Designing a minibinder for Rothia RNA polymerase subunit beta

The target is DNA-directed RNA polymerase subunit beta from Rothia.

Target sequence: MSERERAETAQTQPEQQTQPEAQNQPEVGSQPGGLTPVERRILEVERRRFKHQGSKEKAIIAAGFTPIAYYQRLNVMLDDERVRAAAPQIIDVLRARRDTD

Starting binder sequence: MSKEEKFLKLVAKKIKKEGIKNLDEALEKVLEDNKSDEIYEGFELIMLKGIEEIPEKVEELLKQ

Predicted structure:
Amino acid sequence: MSERERAETAQTQPEQQTQPEAQNQPEVGSQPGGLTPVERRILEVERRRFKHQGSKEKAIIAAGFTPIAYYQRLNVMLDDERVRAAAPQIIDVLRARRDTD
Amino acid sequence: MSKEEKFLKLVAKKIKKEGIKNLDEALEKVLEDNKSDEIYEGFELIMLKGIEEIPEKVEELLKQ
Repeated sequence: MSERERAETAQTQPEQQTQPEAQNQPEVGSQPGGLTPVERRILEVERRRFKHQGSKEKAIIAAGFTPIAYYQRLNVMLDDERVRAAAPQIIDVLRARRDTD
Repeated sequence: MSKEEKFLKLVAKKIKKEGIKNLDEALEKVLEDNKSDEIYEGFELIMLKGIEEIPEKVEELLKQ
């Protein structure tokens, strides 16, 4: 409405839209529309390191899953080429863990 | 014994001891009853390797 809101909007928009590296830099190598919010939350948990089992379990629950449902979804994601295309590094790491005894 | 095998043996033992019929229920009960890092890592690994293999592996353990 008034022109004064333009300056405030500009400060707000660039910061939350572009501060994540995914929006500012690279549409090369990843497709933001390639992962659902559920899939993104799962991979965010998997990218973290946990010293204790209780900490990872709490993060899984905080992301909205039971442990069984979380890994059921993750297992499907590991064999989904769409998901790998969107997040190749973490998917390849997890696939390698699956293949290691 | 691998961490995966330790977890699966606990699942089979839970089924026999408590008469649990639902596999997912048995999995959850083992996780609830065993909060050690080793048991959780075994659960994580077996789930990553293939959920569909769990029923067959548990049935094999129940025959022992």

All structures and effects on binding described here are computed predictions, not laboratory measurements.

1. What do F43→S, L45→D and M47→N do in the binder's third helix? They are predicted to impair binding severely compared with the starting design, which remains the parent sequence. Binder F43 and M47 lie against target I68 and Y71, with F43 also covering P67, while L45 only grazes target R97. The variant cannot be placed reliably on the target, plausibly because small polar side chains make poor partners for this hydrophobic patch.

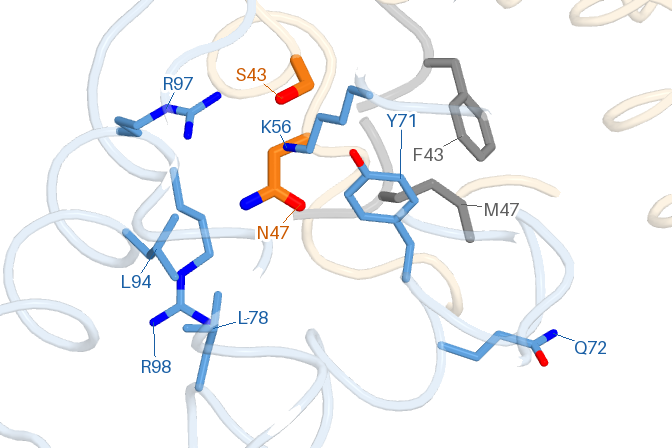
M47→N and F43→S laid onto the parent's pose near target Y71 and Q72, with old side chains gray, new ones orange and target residues blue. Each close-up shows one of several predicted models, with close polar atoms joined by dashes; a bond that most other predictions lack is treated as absent in the text.

2. How does the binder fare with F43→P, K49→R and G50→A? It is far less likely to bind, by the model, and the swaps are dropped. Arginine keeps the charge that pairs binder K49 with target D101, but proline removes an aromatic ring and may distort helix 3, while alanine restricts the following loop. With no dependable structure of the complex, these explanations remain inferences.

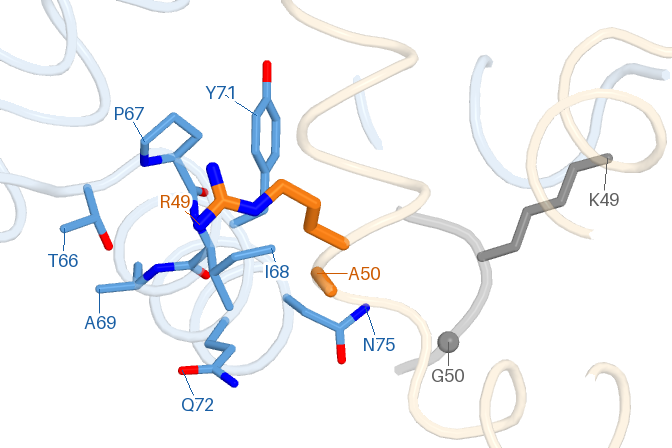
K49→R and G50→A overlaid on the parent's pose, with target I68, Y71, Q72 and N75.

3. What follows from E44→M, L48→R and E52→Y? The set is expected to hurt greatly and is not kept. Binder E44 forms salt bridges with target K56 and R97 and a hydrogen bond to Y71, a role methionine cannot fill. Arginine puts a charge where binder L48 meets the hydrophobic target L74, whereas E52 has no lasting contact to lose. No clear binding arrangement emerges.

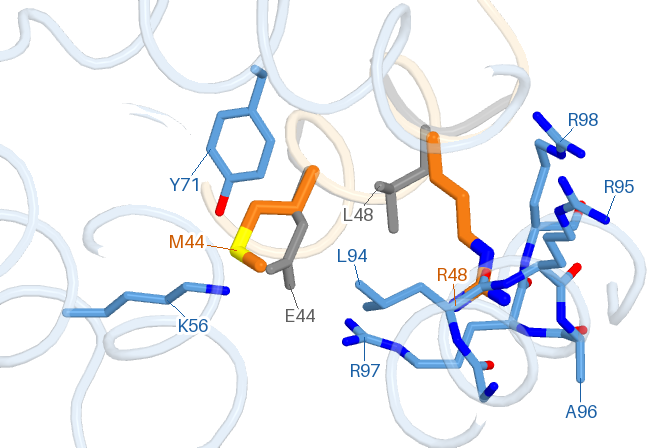
E44→M and L48→R superimposed on the parent's pose, with target K56, Y71, L94 and R97.

4. Do L27→F, D37→V and E44→F help or hurt? They are expected to hurt badly, leaving the binder's placement uncertain and the parent sequence unchanged. Phenylalanine enlarges binder L27 beside target I68. The other swaps remove carboxylates that engage the backbone of target Q53 and the charges of K56 and R97, and added hydrophobic bulk probably cannot replace those polar links.

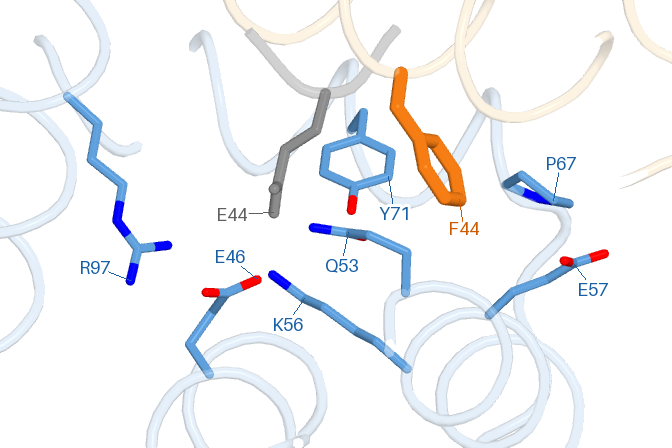
E44→F among target K56, Y71 and R97.

5. What about F43→H together with I51→V in helix 4? Predicted binding is about the same, so the parent sequence stays. Histidine only skims target P67 and Y71, where phenylalanine sits firmly, and binder K35 loses its salt bridge to target E57. However, V51 keeps isoleucine's contact with target Q72 and also reaches I68 and Y71, which may compensate.

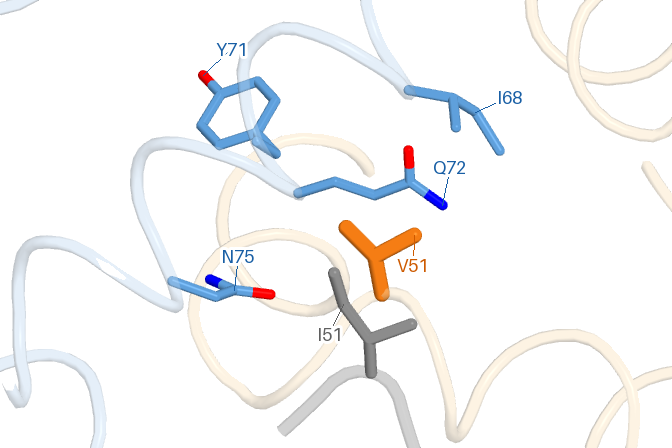
I51→V beside target I68, Y71, Q72 and N75.

6. Where do K35→Q, F43→Y and E44→N lead? This variant is much less likely to bind, by the model, and is set aside. The neutral amides cannot reproduce the salt bridges from binder K35 to target E57 or from binder E44 to target K56 and R97. Tyrosine also adds a hydroxyl at the hydrophobic patch. Any of these could explain why no convincing complex is modelled.

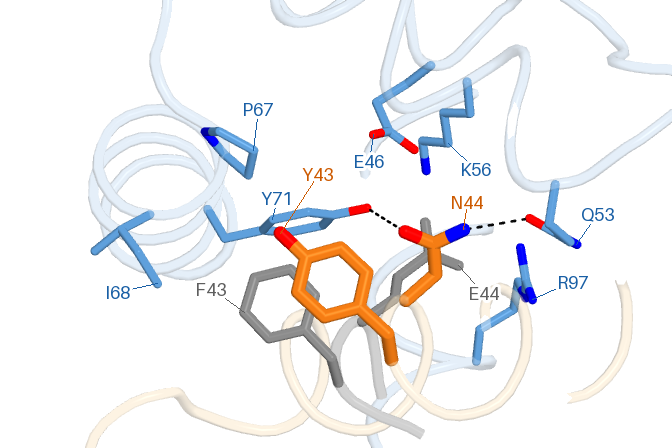
E44→N and F43→Y with target K56, P67, I68, Y71 and R97.

7. What happens with L45→W and M47→W in helix 3? The pair is predicted to impair binding sharply and is discarded. Binder L45 lies at the interface's edge, while the flexible M47 fits against target I68 and Y71. Large, rigid rings may be hard to accommodate here, although the variant's position is too uncertain to show a clash.

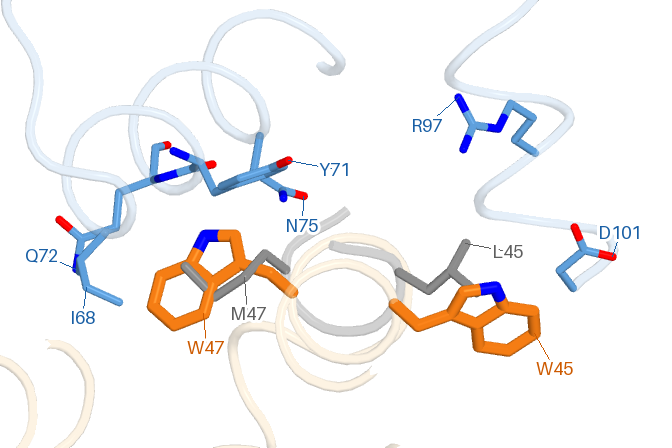
M47→W and L45→W with target I68, Y71, N75 and R97.

8. How do E28→D, E44→D and L48→F compare with the parent sequence? They are expected to hurt a great deal, so none is retained. Aspartate preserves charge but shortens the reach of binder E28 toward target I68, and of binder E44 toward target K56 and R97. Phenylalanine adds bulk near target L74. The variant finds no reliable fit, suggesting that length and shape matter alongside chemical class.

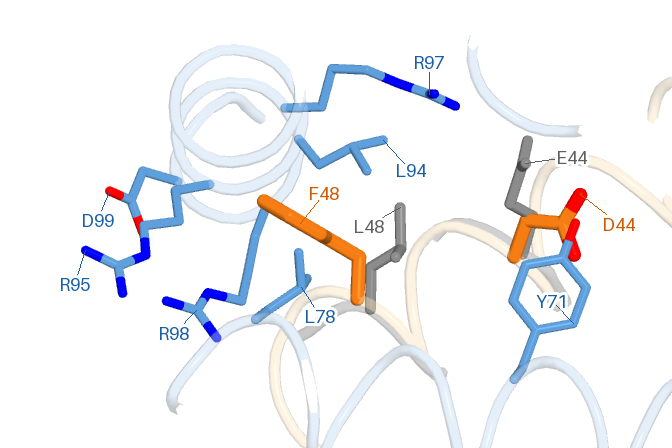
E44→D and L48→F laid onto the parent's pose, with target Y71, L78, L94 and R97.

9. What is the effect of E4→A, E28→K and F43→Y? The variant is less likely to bind, by the model, and the parent sequence stands. Alanine removes a negative charge near target D101, but K28 gives up glutamate's contact with target I68, and Y43 merely brushes target Y71. Binder L27 also leaves I68, and K35 loses its salt bridge. These losses seem to outweigh new contacts with target R97 and R98.

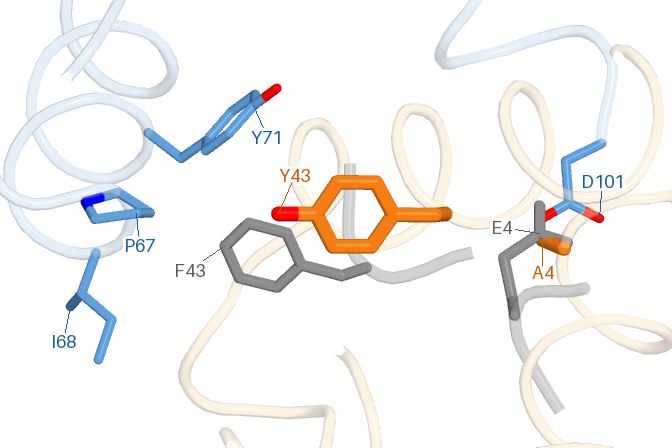
F43→Y and E4→A with target P67, I68, Y71 and D101.

10. And if D24→R in helix 2 accompanies F43→G? The combination is predicted to impair binding heavily and goes no further. Binder D24 makes only glancing contact with target I68 and Q72, whereas F43 covers the hydrophobic patch. Glycine removes that cover and tends to loosen helices, making it the likelier cause, though there is no trustworthy complex to inspect.

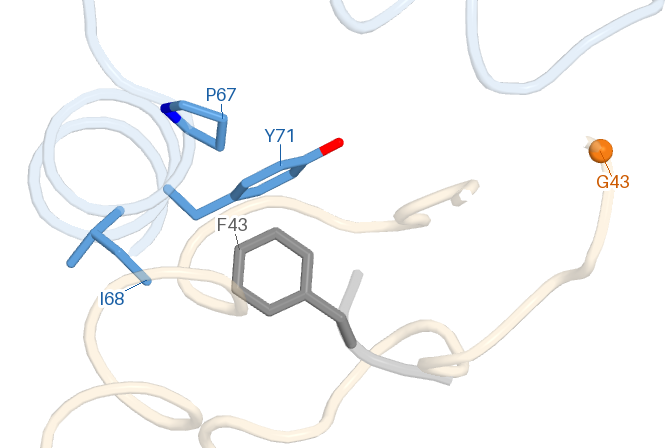
F43→G overlaid on the parent's pose beside target P67, I68 and Y71.

11. What comes of E4→S, Y40→W and K57→R? They are predicted to improve binding, and all three enter the parent sequence. Binder Y40 rests against target Q53 and E57, whereas the larger W40 spans E57, I60, P67 and Y71, a more hydrophobic surface. In helix 1, S4 replaces a like-charge encounter with target D101 by a hydrogen bond. Both changes plausibly contribute, while binder position 57 makes no persistent contact before or after.

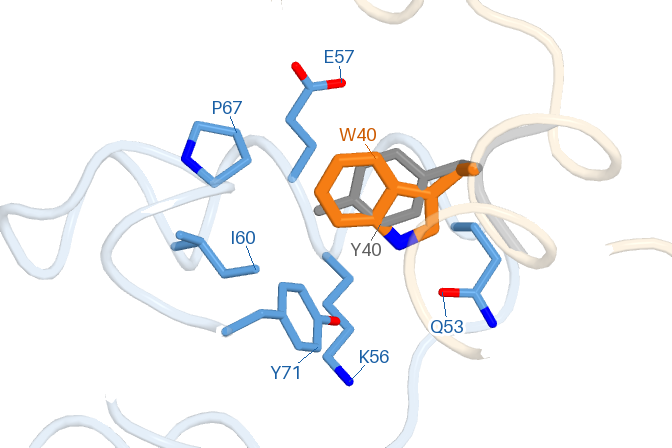
Y40→W with target Q53, E57, I60, P67 and Y71.

12. How does this parent respond to E44→W and L48→Y? It is about as likely to bind, by the model, and the swaps are not adopted. W44 gives up glutamate's salt bridges but lies across target Y71, L74, L78 and L94. Y48 leaves target L74 and hydrogen bonds to D79, while binder E41 pairs with target R97. These gains may offset the lost bridges and the contacts surrendered at target Q53 and I60.

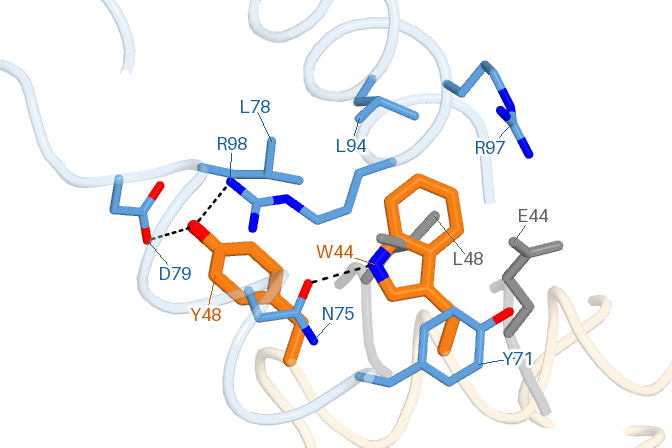
E44→W and L48→Y with target Y71, L78, D79, L94 and R98.

13. Which way do K35→M, W40→Y and E44→Q move the design? They are expected to hurt, so the parent sequence is kept. M35 loses the salt bridge to target E57, and Y40 withdraws from target I60, P67 and Y71. Q44 hydrogen bonds to target Q53, Y71 and R97 but has no charge to pair. Reduced hydrophobic cover and lost charge pairing may both contribute.

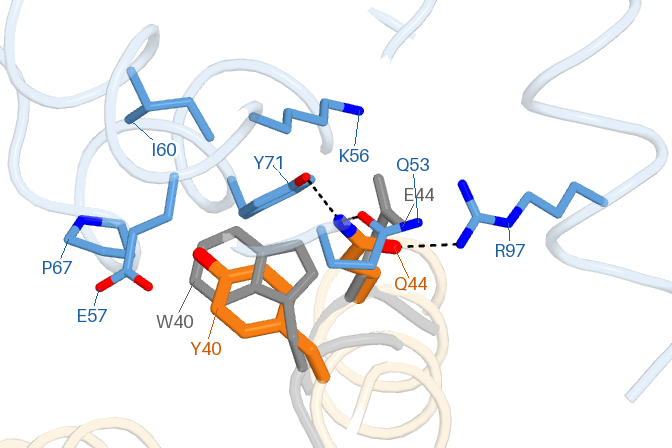
W40→Y and E44→Q among target Q53, E57, I60, Y71 and R97.

14. What do D37→S, E44→N and L48→T bring to helix 3? They are predicted to impair binding severely and are left behind. In the parent, binder D37 hydrogen bonds to the backbone of target Q53 and G54, E44 bridges target K56 and R97, and L48 meets target L74. The smaller, uncharged replacements probably weaken these anchors, and no well-defined complex results.

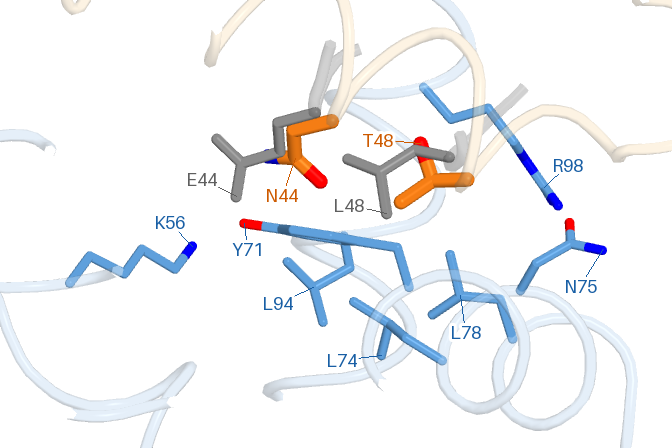
L48→T and E44→N with target K56, Y71, L74 and L78.

15. What is the result of K9→R, E32→K and I51→M? The set is expected to help and becomes part of the parent sequence. Binder I51 now only grazes target Q72, and the longer, flexible methionine settles against it. Binder positions 9 and 32 have no stable target contact in either form. They could still act through helix stability or overall charge, so M51 cannot take sole credit.

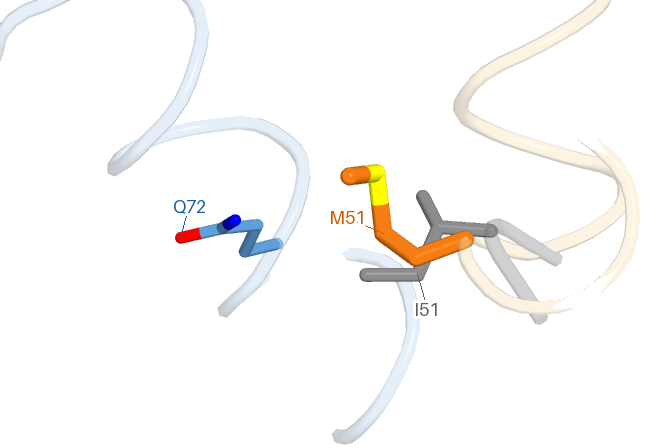
I51→M next to target Q72.

16. How do D24→E and P55→Q turn out? The variant is far more likely to bind, by the model, and both swaps are carried forward. The longer E24 keeps aspartate's contact with target I68 and adds a hydrogen bond to Q72. Binder position 55 stays off the interface, but replacing proline may steady helix 4. Elsewhere, binder L48 reaches target L78 and K49 bonds to the backbone of target R98, while M47 loses its backbone bond to target N75.

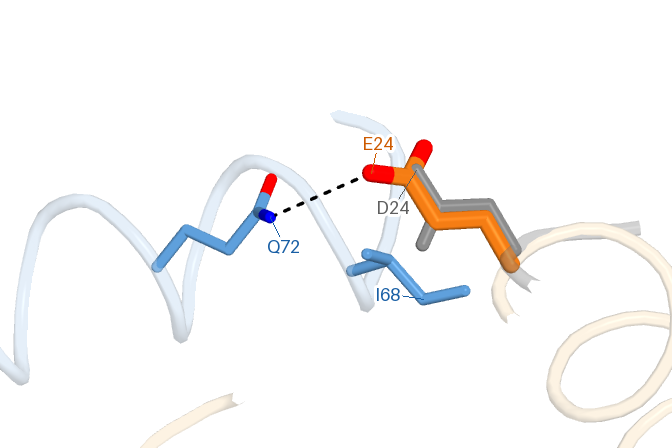
D24→E beside target I68 and Q72.

17. What changes with W40→Y, F43→I and L48→W? These swaps are expected to hurt greatly, and the parent sequence holds. Y40 loses target I60, P67 and Y71 despite gaining a hydrogen bond to E57, and I43 also lets go of P67. W48 trades target L74 for R97, while binder E44 loses its hydrogen bond to target Y71. Poorer coverage of the hydrophobic surface is a likely cause.

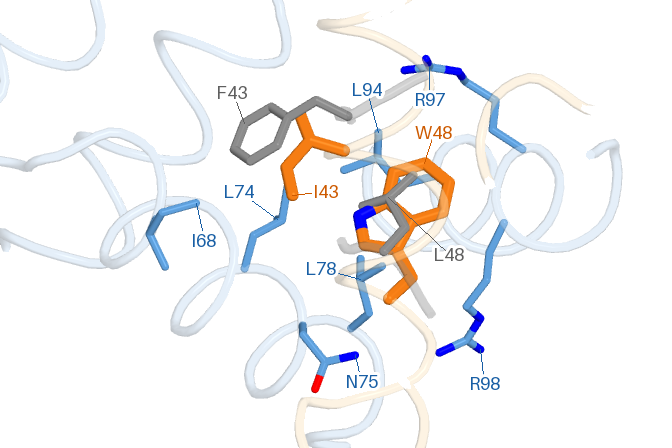
L48→W and F43→I with target I68, L74, L78, R97 and R98.

18. How does a variant with F43→M and L48→V fare? The pair is predicted to impair binding strongly and is not taken up. M43 retains target I68 and Y71 but misses P67, and the shorter V48 retains target R98 but loses L74, N75 and L78. Binder I46 gains contacts, yet D37 and E44 lose hydrogen bonds to target Q53 and Y71. Hydrophobic character alone appears insufficient without a matching shape.

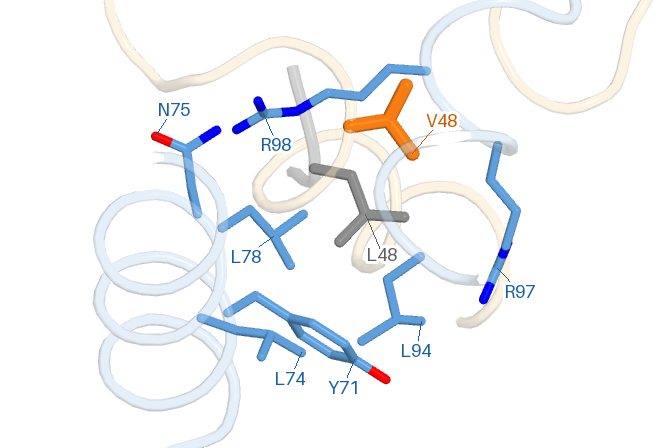
L48→V with target L74, N75, L78 and R98.

The best design overall is variant 16, which carries E4→S, K9→R, D24→E, E32→K, Y40→W, I51→M, P55→Q and K57→R. It has a confidently predicted interface and is far more likely to bind than the starting design, by the model.

Final binder sequence: MSKSEKFLRLVAKKIKKEGIKNLEEALEKVLKDNKSDEIWEGFELIMLKGMEEIQERVEELLKQ

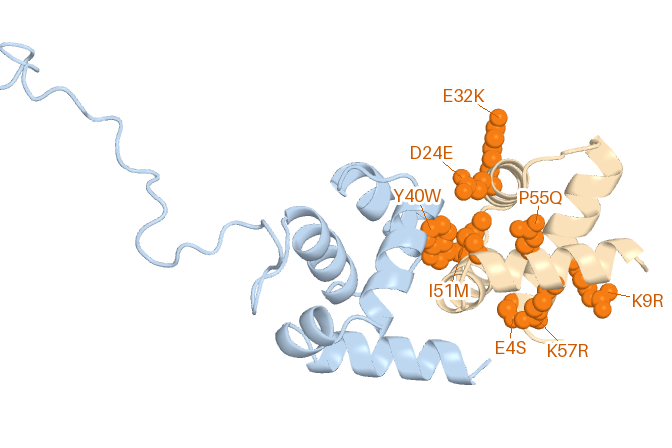
The whole final complex, with the target pale blue, the binder pale orange and side chains that differ from the start as orange spheres.

For this target, the predictions favor a binder whose third helix carries most of the interface. Aromatic W40 and F43 and flexible M47 together cover target I60, P67, I68 and Y71, while leucine at binder position 48 reaches target L74 and L78. Glutamate at position 44 suits target K56, R97 and Y71, although tryptophan there is a comparable option when paired with binder Y48.

Around that core, the predictions favor side chains with suitable polarity and reach: binder S4 for target D101, K35 for target E57, D37 and K49 for the target backbone at Q53 and R98, and E24 and M51 for target Q72. They generally disfavor shrinking the hydrophobic anchors, removing charge pairs without replacement contacts, and putting proline or glycine within helix 3. Because every variant combines swaps, these preferences at individual positions remain inferences.